# Mutating an antibody Fv against BOLA2

The target is the protein BOLA2 from land plants (Embryophyta).

Target sequence: MVTKEQVEASLTSKLKPIHLEVIDISGGCGSSFEVEVVSEQFEGKRLLERHRMVNAALEEEMKEIHALSIKKAQTPQQWKPPSQDSATLTKDA

Starting Fv, with heavy and light chains each numbered sequentially: VH: QVQLVQSGAEVKKPGSSVKVSCKASGYTFGNNFVSWVRQAPGQGLEWMGRIFPNFGLTNYAQKFQGRVTITADKSTSTAYMELSSLRSEDTAVYYCARILYYISPNNNDDYWGQGTTVTVSS VL: QSVLTQPPSASGTPGQRVTISCSGSSSKFALLEINWYQQLPGTAPKLLIYDNDERPRGVPDRFSGSKSGTSASLAISGLQSEDEADYYCAAWGVSRKEFVFGGGIKLTVL

Backbone model:
């Protein structure tokens, strides 16, 4: 079973993101994930290559998961952080 | 030639706040996290939080959540750490640092400020 | 409480090989990438090892790191008197998004 934490650790290790969000979209079954990745390593890479880099970072996890949705694969210069309207993120930070 | 230079020592009363500055030079300030780490006398290192200056993106250690505020001024290449509601156990040396969360051709070493002593006494 | 546990002290003699440990009580330890820091008395810490076993430029190869499922080790071969310092393991916690230092270990060179 692939956990959210395993996906987070592998993406962090390989891509060293400044922003990473991982959502298990299979209701906790570990079969489908949605990811947002912001990394300097995407600089100079076209979107297809960025997706290949994300898939390569999850090579072992991909053997067991059903689907991976890459919602964002952006450089820091491309990324616009979420609105600051919500003052406190005290839970999953 | 990377340098992190911190503001001078402070003596504070319980219940007050302290704001320590950290001026960076010799590297691209906006594209690197600045972290704050403290060390109470005779004790270990405690990570407090970090900021990515270009976005104001922060992460705080849960222990300090609600009391620490880390900010950055890109125009002066200066990061700030403010700790509120001070207690005697907040007496420590406070370091700013560019901690390596990864190594790359452009980030092959970490760098630490000289430390700022904050003394909280009644 | 610290996620990373270190014994409080260790000792060795010049020329000896010593091993300094760092352990975690959680299954998530296997997912961590461990850094090691040296702190000489009165100074800021210095990075010795990153990503479990990598050395930054300028760190001698007599310092080496390793990691297994629940523990990590810093080995110092050819121990020198100037190696007397505090040593910290540390890691980035991806889920909590915070950096954690171990409690530190004081190495005495006799």

All structures and outcomes here are computed predictions, and none has been confirmed by experiment.

## Candidate 1: heavy L57F

Heavy L57, in CDR-H2, only grazes target I18 and W79. What is the net effect of L57F on predicted binding?

Result: A net loss. The variant has no reliable pose, so contacts cannot explain why. The starting design remains the parent sequence.

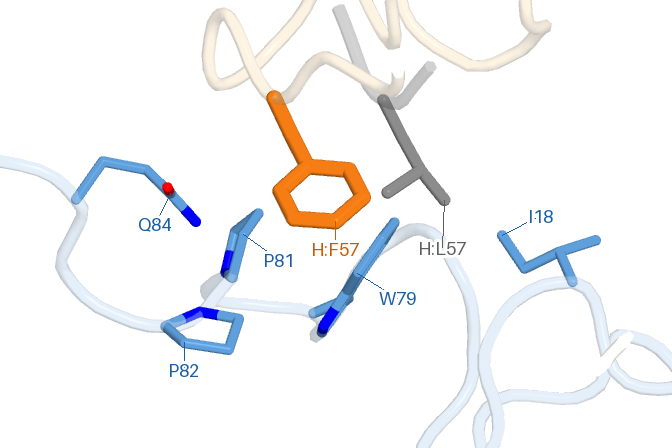
Heavy L57F near target I18, W79 and P81, with the old side chain gray, the new one orange and target residues blue. The close-ups each come from a single predicted structure, whose polar contacts are dashed; the text follows the consensus of the predictions, so the two can differ.

## Candidate 2: heavy F52W + heavy F55Y + light K28R

In CDR-H2, heavy F52 rests on target I18, and heavy F55 on I18, P76, W79 and P81. Light K28, in CDR-L1, brushes target E5. Is predicted binding impaired by these mutations?

Result: Not at all; it is enhanced, and this becomes the parent sequence. Heavy W52 adds target P76. Heavy Y55 leaves I18 but hydrogen-bonds to the target backbone at P76 and W79, while light R28 still only brushes E5. The larger ring and new hydroxyl may help, but neither is tested alone.

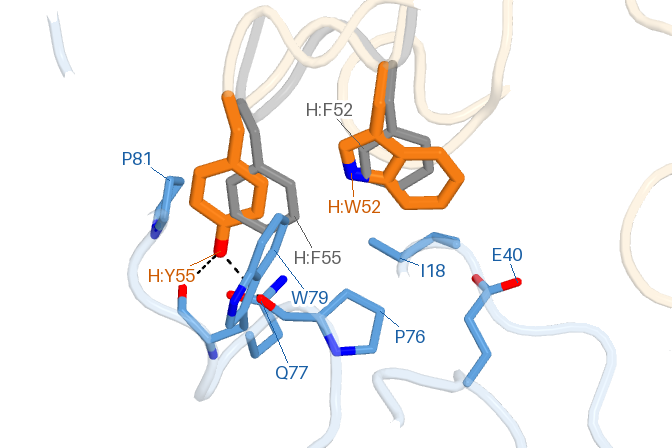
Heavy F52W + F55Y with target I18, P76, W79 and P81.

## Candidate 3: heavy Y55V + L57F + I103T

Heavy Y55 hydrogen-bonds to target P76 and W79, heavy L57 leans on W79, and heavy I103, in CDR-H3, has no steady partner. Do these mutations weaken or strengthen predicted binding?

Result: They weaken it, and the parent sequence stays. No dependable pose emerges. Valine cannot make tyrosine's side-chain hydrogen bonds, but any of the three mutations could be responsible.

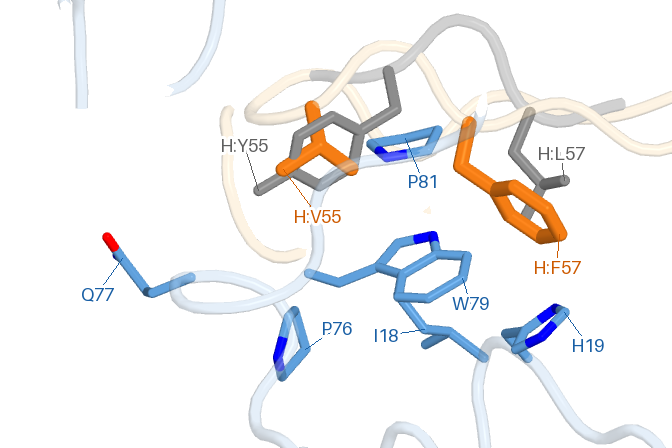
Heavy Y55V + L57F with target I18, P76, W79 and P81.

## Candidate 4: heavy Y55F + heavy Y101L + light S95F

Heavy Y55 bonds to the target backbone, heavy Y101 (CDR-H3) lies against target K16, and light S95 (CDR-L3) hydrogen-bonds to target E8. Is this binder predicted to be weaker or stronger?

Result: Much weaker, and it is dropped. Removing three hydroxyls plausibly costs polar contacts, though the pose is too uncertain to confirm this.

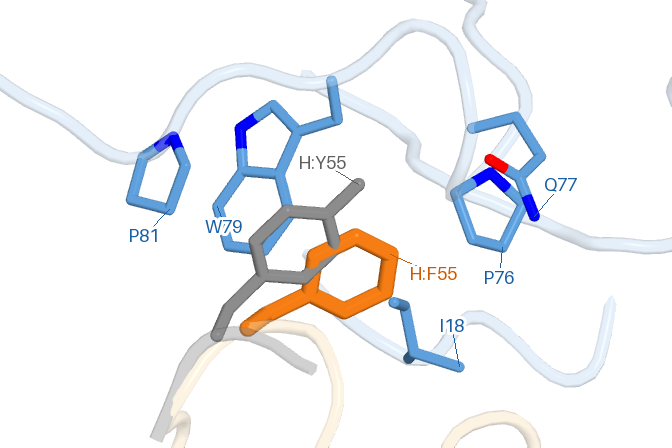
Heavy Y55F, laid onto the parent's pose, with target P76, W79 and P81.

## Candidate 5: heavy F33Y

Heavy F33, in CDR-H1, sits against target I18. Does predicted binding go up, go down or stay flat after F33Y?

Result: Down, so the parent sequence stands. There is no trustworthy pose, but a hydroxyl may be hard to accommodate at this nonpolar contact.

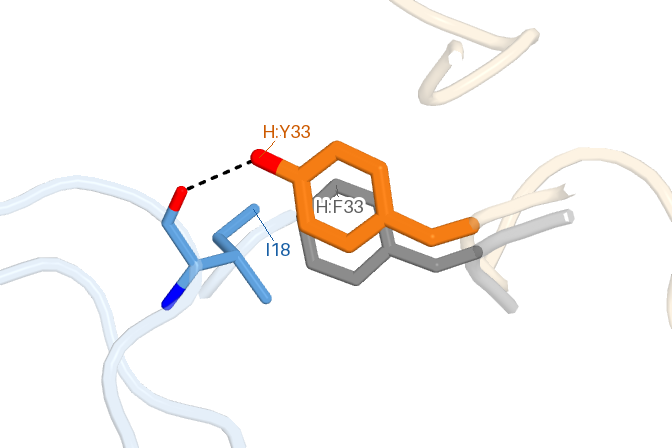
Heavy F33Y beside target I18.

## Candidate 6: heavy W52Y + heavy Y102H + light V94L

Heavy W52 touches target I18 and P76, heavy Y102 (CDR-H3) touches E40 and Q41, and light V94 (CDR-L3) touches E8 and T12. Is the prediction better, worse or a tie?

Result: A tie, and the parent sequence is kept. In a shifted pose, heavy Y52 meets target I18, heavy H102 meets K16 and light L94 meets A9, while heavy Y55 loses W79. The gains and losses appear to cancel.

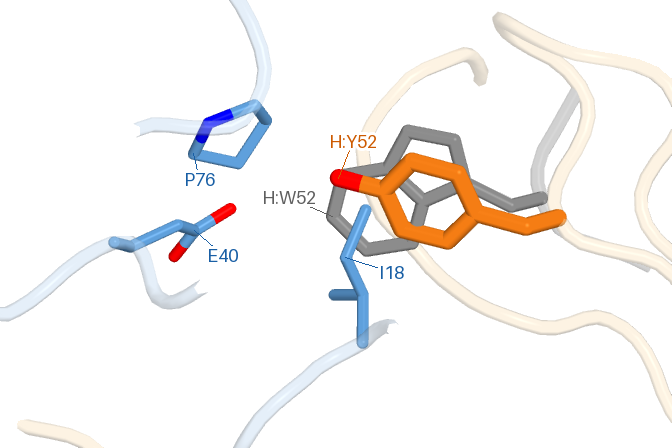
Heavy W52Y with target I18, E40 and P76.

## Candidate 7: heavy L57F

Now alongside heavy W52 and Y55, heavy L57 rests on target W79. What is the net effect of L57F on modelled binding?

Result: Essentially none, and it is not adopted. Heavy F57 reaches target W79, P81 and P82, and heavy S104 gains a hydrogen bond to E40. However, heavy F33 loses I18 and heavy Y55 loses W79, which probably offsets the gains.

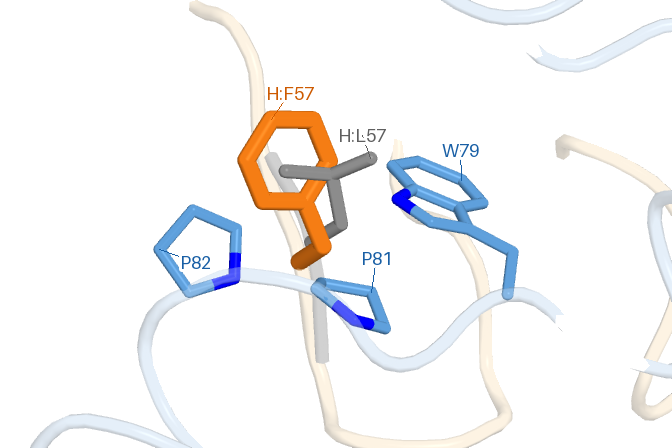
Heavy L57F with target W79, P81 and P82, the old binder laid onto the new pose.

## Candidate 8: heavy F33M + light L31I + light S95M

Heavy F33 contacts target I18, light L31 (CDR-L1) contacts helical Q6 and A9, and light S95 hydrogen-bonds to E8. Is predicted binding impaired?

Result: Yes, severely, and the parent sequence stays. No pose is credible. Altered packing shapes and the lost hydroxyl could each contribute.

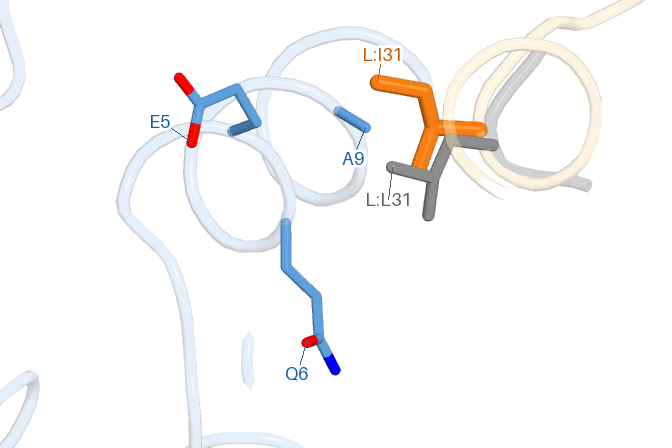
Light L31I, laid onto the parent's pose, with target E5, Q6 and A9.

## Candidate 9: heavy Y101W

Heavy Y101 lies against K16 in a target loop. Does Y101W weaken or strengthen predicted binding?

Result: It strengthens it greatly, giving a new parent sequence. Heavy W101 covers target T12, K16 and P17 and hydrogen-bonds to the backbone of K16 and P17. Tryptophan offers a broader ring and an NH donor, which likely suit this exposed backbone. The pose shifts, bringing light V94 onto target A9. The gain comes despite heavy W52 losing P76 and the loss of hydrogen bonds from heavy Y55 to W79 and light S95 to E8.

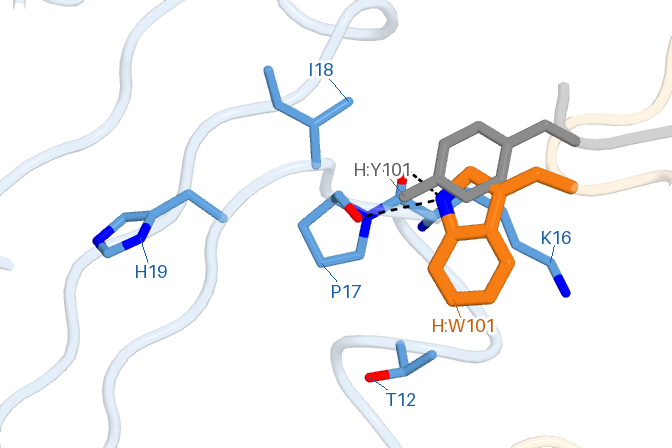
Heavy Y101W with target T12, K16 and P17.

## Candidate 10: heavy W52F + L57F + I103T

Heavy W52 now touches target I18 and E40, heavy L57 touches W79, and heavy I103 makes no lasting contact. Is this binder expected to be weaker or stronger?

Result: Much weaker, and it is discarded. Heavy F52 meets target I18 and P76, heavy F57 meets W79 and P81, and heavy T103 remains unengaged. The accompanying pose shift may be the cause: heavy W101 loses target T12 and its hydrogen bond to K16, and heavy Y55 loses its bond to P76.

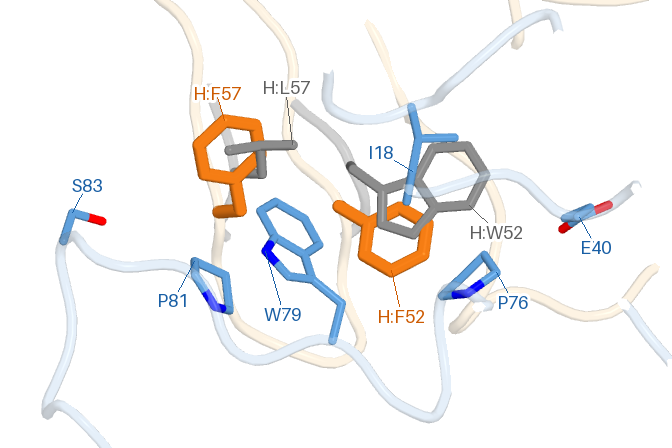
Heavy W52F + L57F with target I18, P76, W79 and P81.

## Candidate 11: light R28K

Light R28 now lies against target E5 and forms a salt bridge with it. Is predicted binding up, down or flat after R28K?

Result: Flat, so arginine stays. The pose shifts, but light K28 keeps the salt bridge, suggesting that either positive side chain serves.

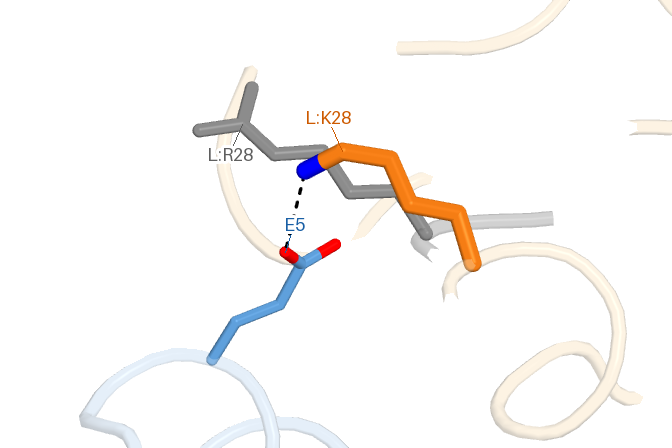
Light R28K beside target E5.

## Candidate 12: heavy W52K + Y55N + G56W

In CDR-H2, heavy W52 contacts target I18 and E40, heavy Y55 contacts P76 and P81, and heavy G56 skims L89 and T90. Is the prediction better, worse or a tie?

Result: Far worse, leaving the parent sequence unchanged. The variant finds no convincing pose. Polar replacements probably suit this largely hydrophobic patch poorly, and replacing glycine with tryptophan may strain the loop.

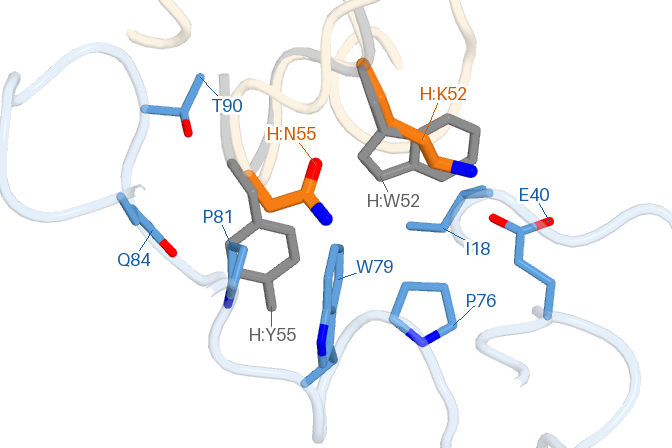
Heavy W52K + Y55N, laid onto the parent's pose, with target I18, E40, P76 and P81.

## Candidate 13: heavy W52F + heavy Y55V + light E33D

Heavy W52 touches target I18 and E40, while heavy Y55 rests on P76 and P81 and hydrogen-bonds to the P76 backbone. Light E33 (CDR-L1) hydrogen-bonds to target S13 and forms a salt bridge with K16. What is the net effect on predicted binding?

Result: A net gain, and all three mutations enter the parent sequence. Heavy F52 contacts target I18, E40 and P76, heavy V55 contacts W79, and light D33 keeps the S13 bond without the salt bridge. The tyrosine's hydrogen bond is evidently dispensable here. Smaller side chains may fit better together, but the contacts do not clearly explain the gain.

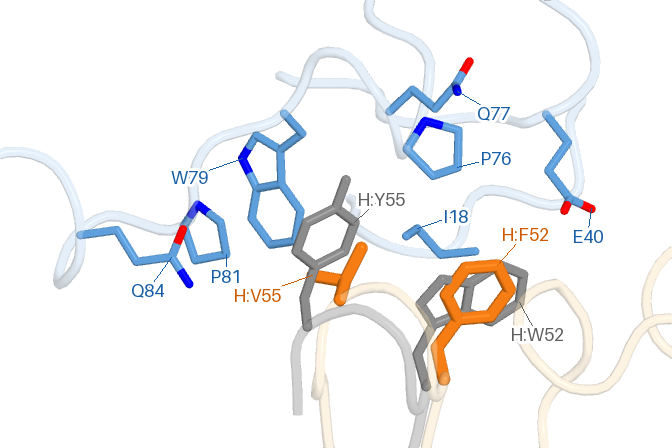
Heavy W52F + Y55V with target I18, E40, P76 and W79.

## Candidate 14: heavy L57F

With heavy F52 and V55 nearby, heavy L57 touches both target I18 and W79. Is modelled binding impaired by L57F?

Result: Yes, greatly, so leucine stays. Heavy F57 keeps target W79 but loses I18. The same mutation is neutral in candidate 7, so its cost seems to depend on its surroundings, and is large when leucine bridges both residues.

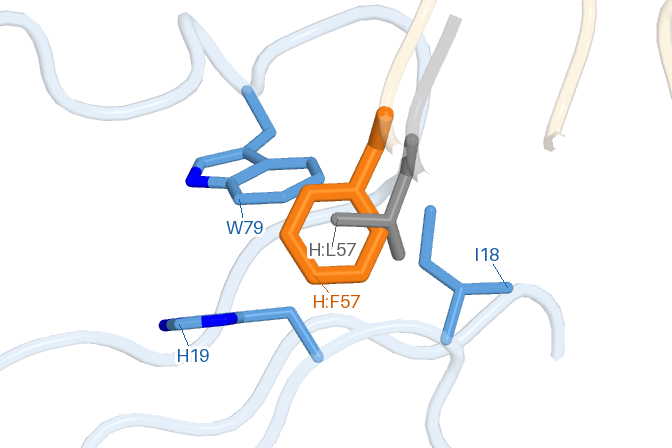
Heavy L57F with target I18, H19 and W79.

## Candidate 15: heavy F33Y

Heavy F33 still rests on target I18. Does F33Y weaken or strengthen predicted binding in this parent sequence?

Result: It weakens it greatly and is rejected. Heavy Y33 keeps target I18 and hydrogen-bonds to its backbone, but the pose shifts. Despite some new contacts, heavy F52 loses P76, heavy L57 loses I18 and heavy W101 loses T12. Satisfying the hydroxyl appears to cost more packing than the bond repays.

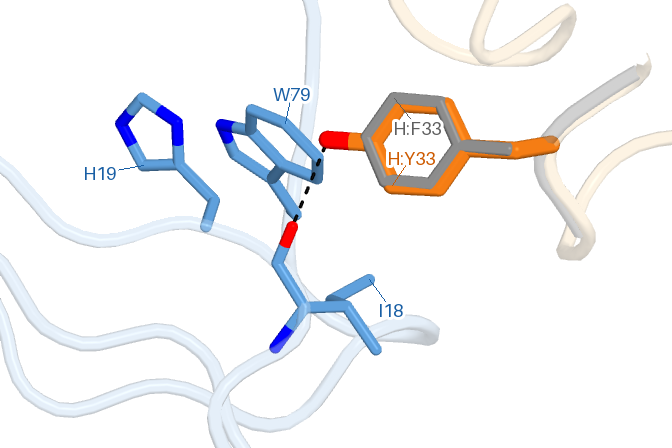
Heavy F33Y with target I18, H19 and W79, the old binder laid onto the new pose.

## Candidate 16: heavy N31S + heavy F33Y + light G93D

Heavy N31 (CDR-H1) grazes target E40, heavy F33 rests on I18, and light G93 (CDR-L3) has no regular partner. Is this binder predicted to be weaker or stronger?

Result: Much weaker, and the parent sequence stands. Heavy S31 reaches target P76, heavy Y33 again bonds to the I18 backbone, and light D93 stays unengaged. As the pose shifts, heavy L57 loses I18, and heavy W101 loses T12 and its bond to K16. The resemblance to candidate 15 suggests that F33Y drives much of the loss.

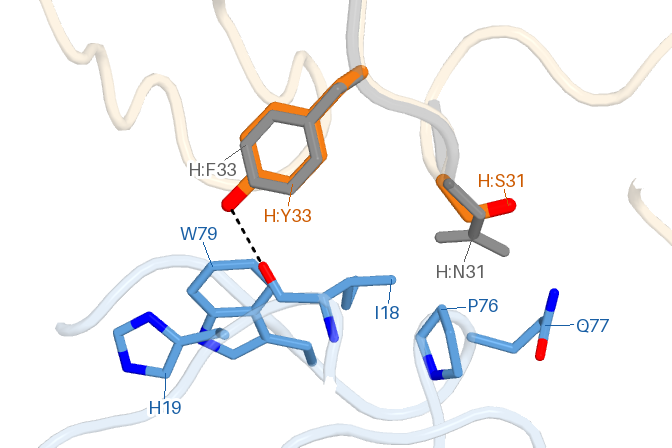
Heavy N31S + F33Y with target I18, P76 and W79, the old binder laid onto the new pose.

## The resulting design

Candidate 13 is the best overall: VH: QVQLVQSGAEVKKPGSSVKVSCKASGYTFGNNFVSWVRQAPGQGLEWMGRIFPNVGLTNYAQKFQGRVTITADKSTSTAYMELSSLRSEDTAVYYCARILWYISPNNNDDYWGQGTTVTVSS VL: QSVLTQPPSASGTPGQRVTISCSGSSSRFALLDINWYQQLPGTAPKLLIYDNDERPRGVPDRFSGSKSGTSASLAISGLQSEDEADYYCAAWGVSRKEFVFGGGIKLTVL

It carries heavy F55V + heavy Y101W + light K28R + light E33D, with heavy position 52 back at phenylalanine. Its interface is confidently modelled, and its predicted binding is far better than the starting design's.

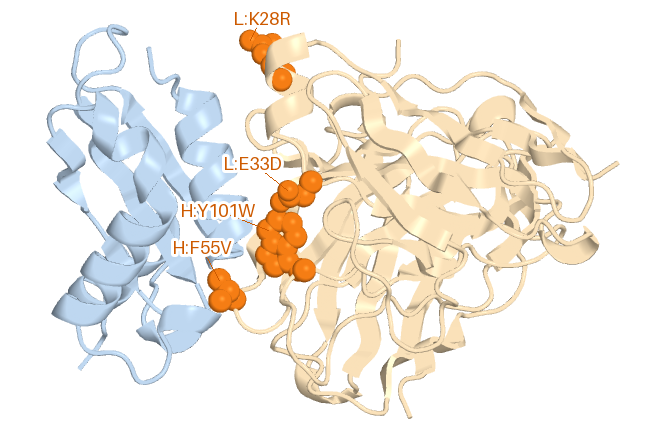
The whole final complex, with the target pale blue, the binder pale orange and side chains that differ from the start as orange spheres.

## What BOLA2 wants from a binder

The predictions most clearly favor tryptophan at heavy 101, covering target T12 and K16 and bonding to the K16 and P17 backbone. Around target I18, P76 and W79, they favor a nonpolar cluster: phenylalanine at heavy 33, an aromatic ring at heavy 52 and leucine at heavy 57. Valine works at heavy 55 in combination with heavy F52 and light D33.

Along the target helix, the favored design places aliphatic light L31 and V94 against A9, a positive residue at light 28 beside E5, and an acidic one at light 33 beside S13. Light D51 and K97 form salt bridges with target K16 and E21, though neither is varied.

The predictions argue against tyrosine at heavy 33, phenylalanine at heavy 57 and, less certainly, polar replacements at heavy 52 and 55. They also disfavor gaining a hydrogen bond at the expense of packing on target I18 and T12.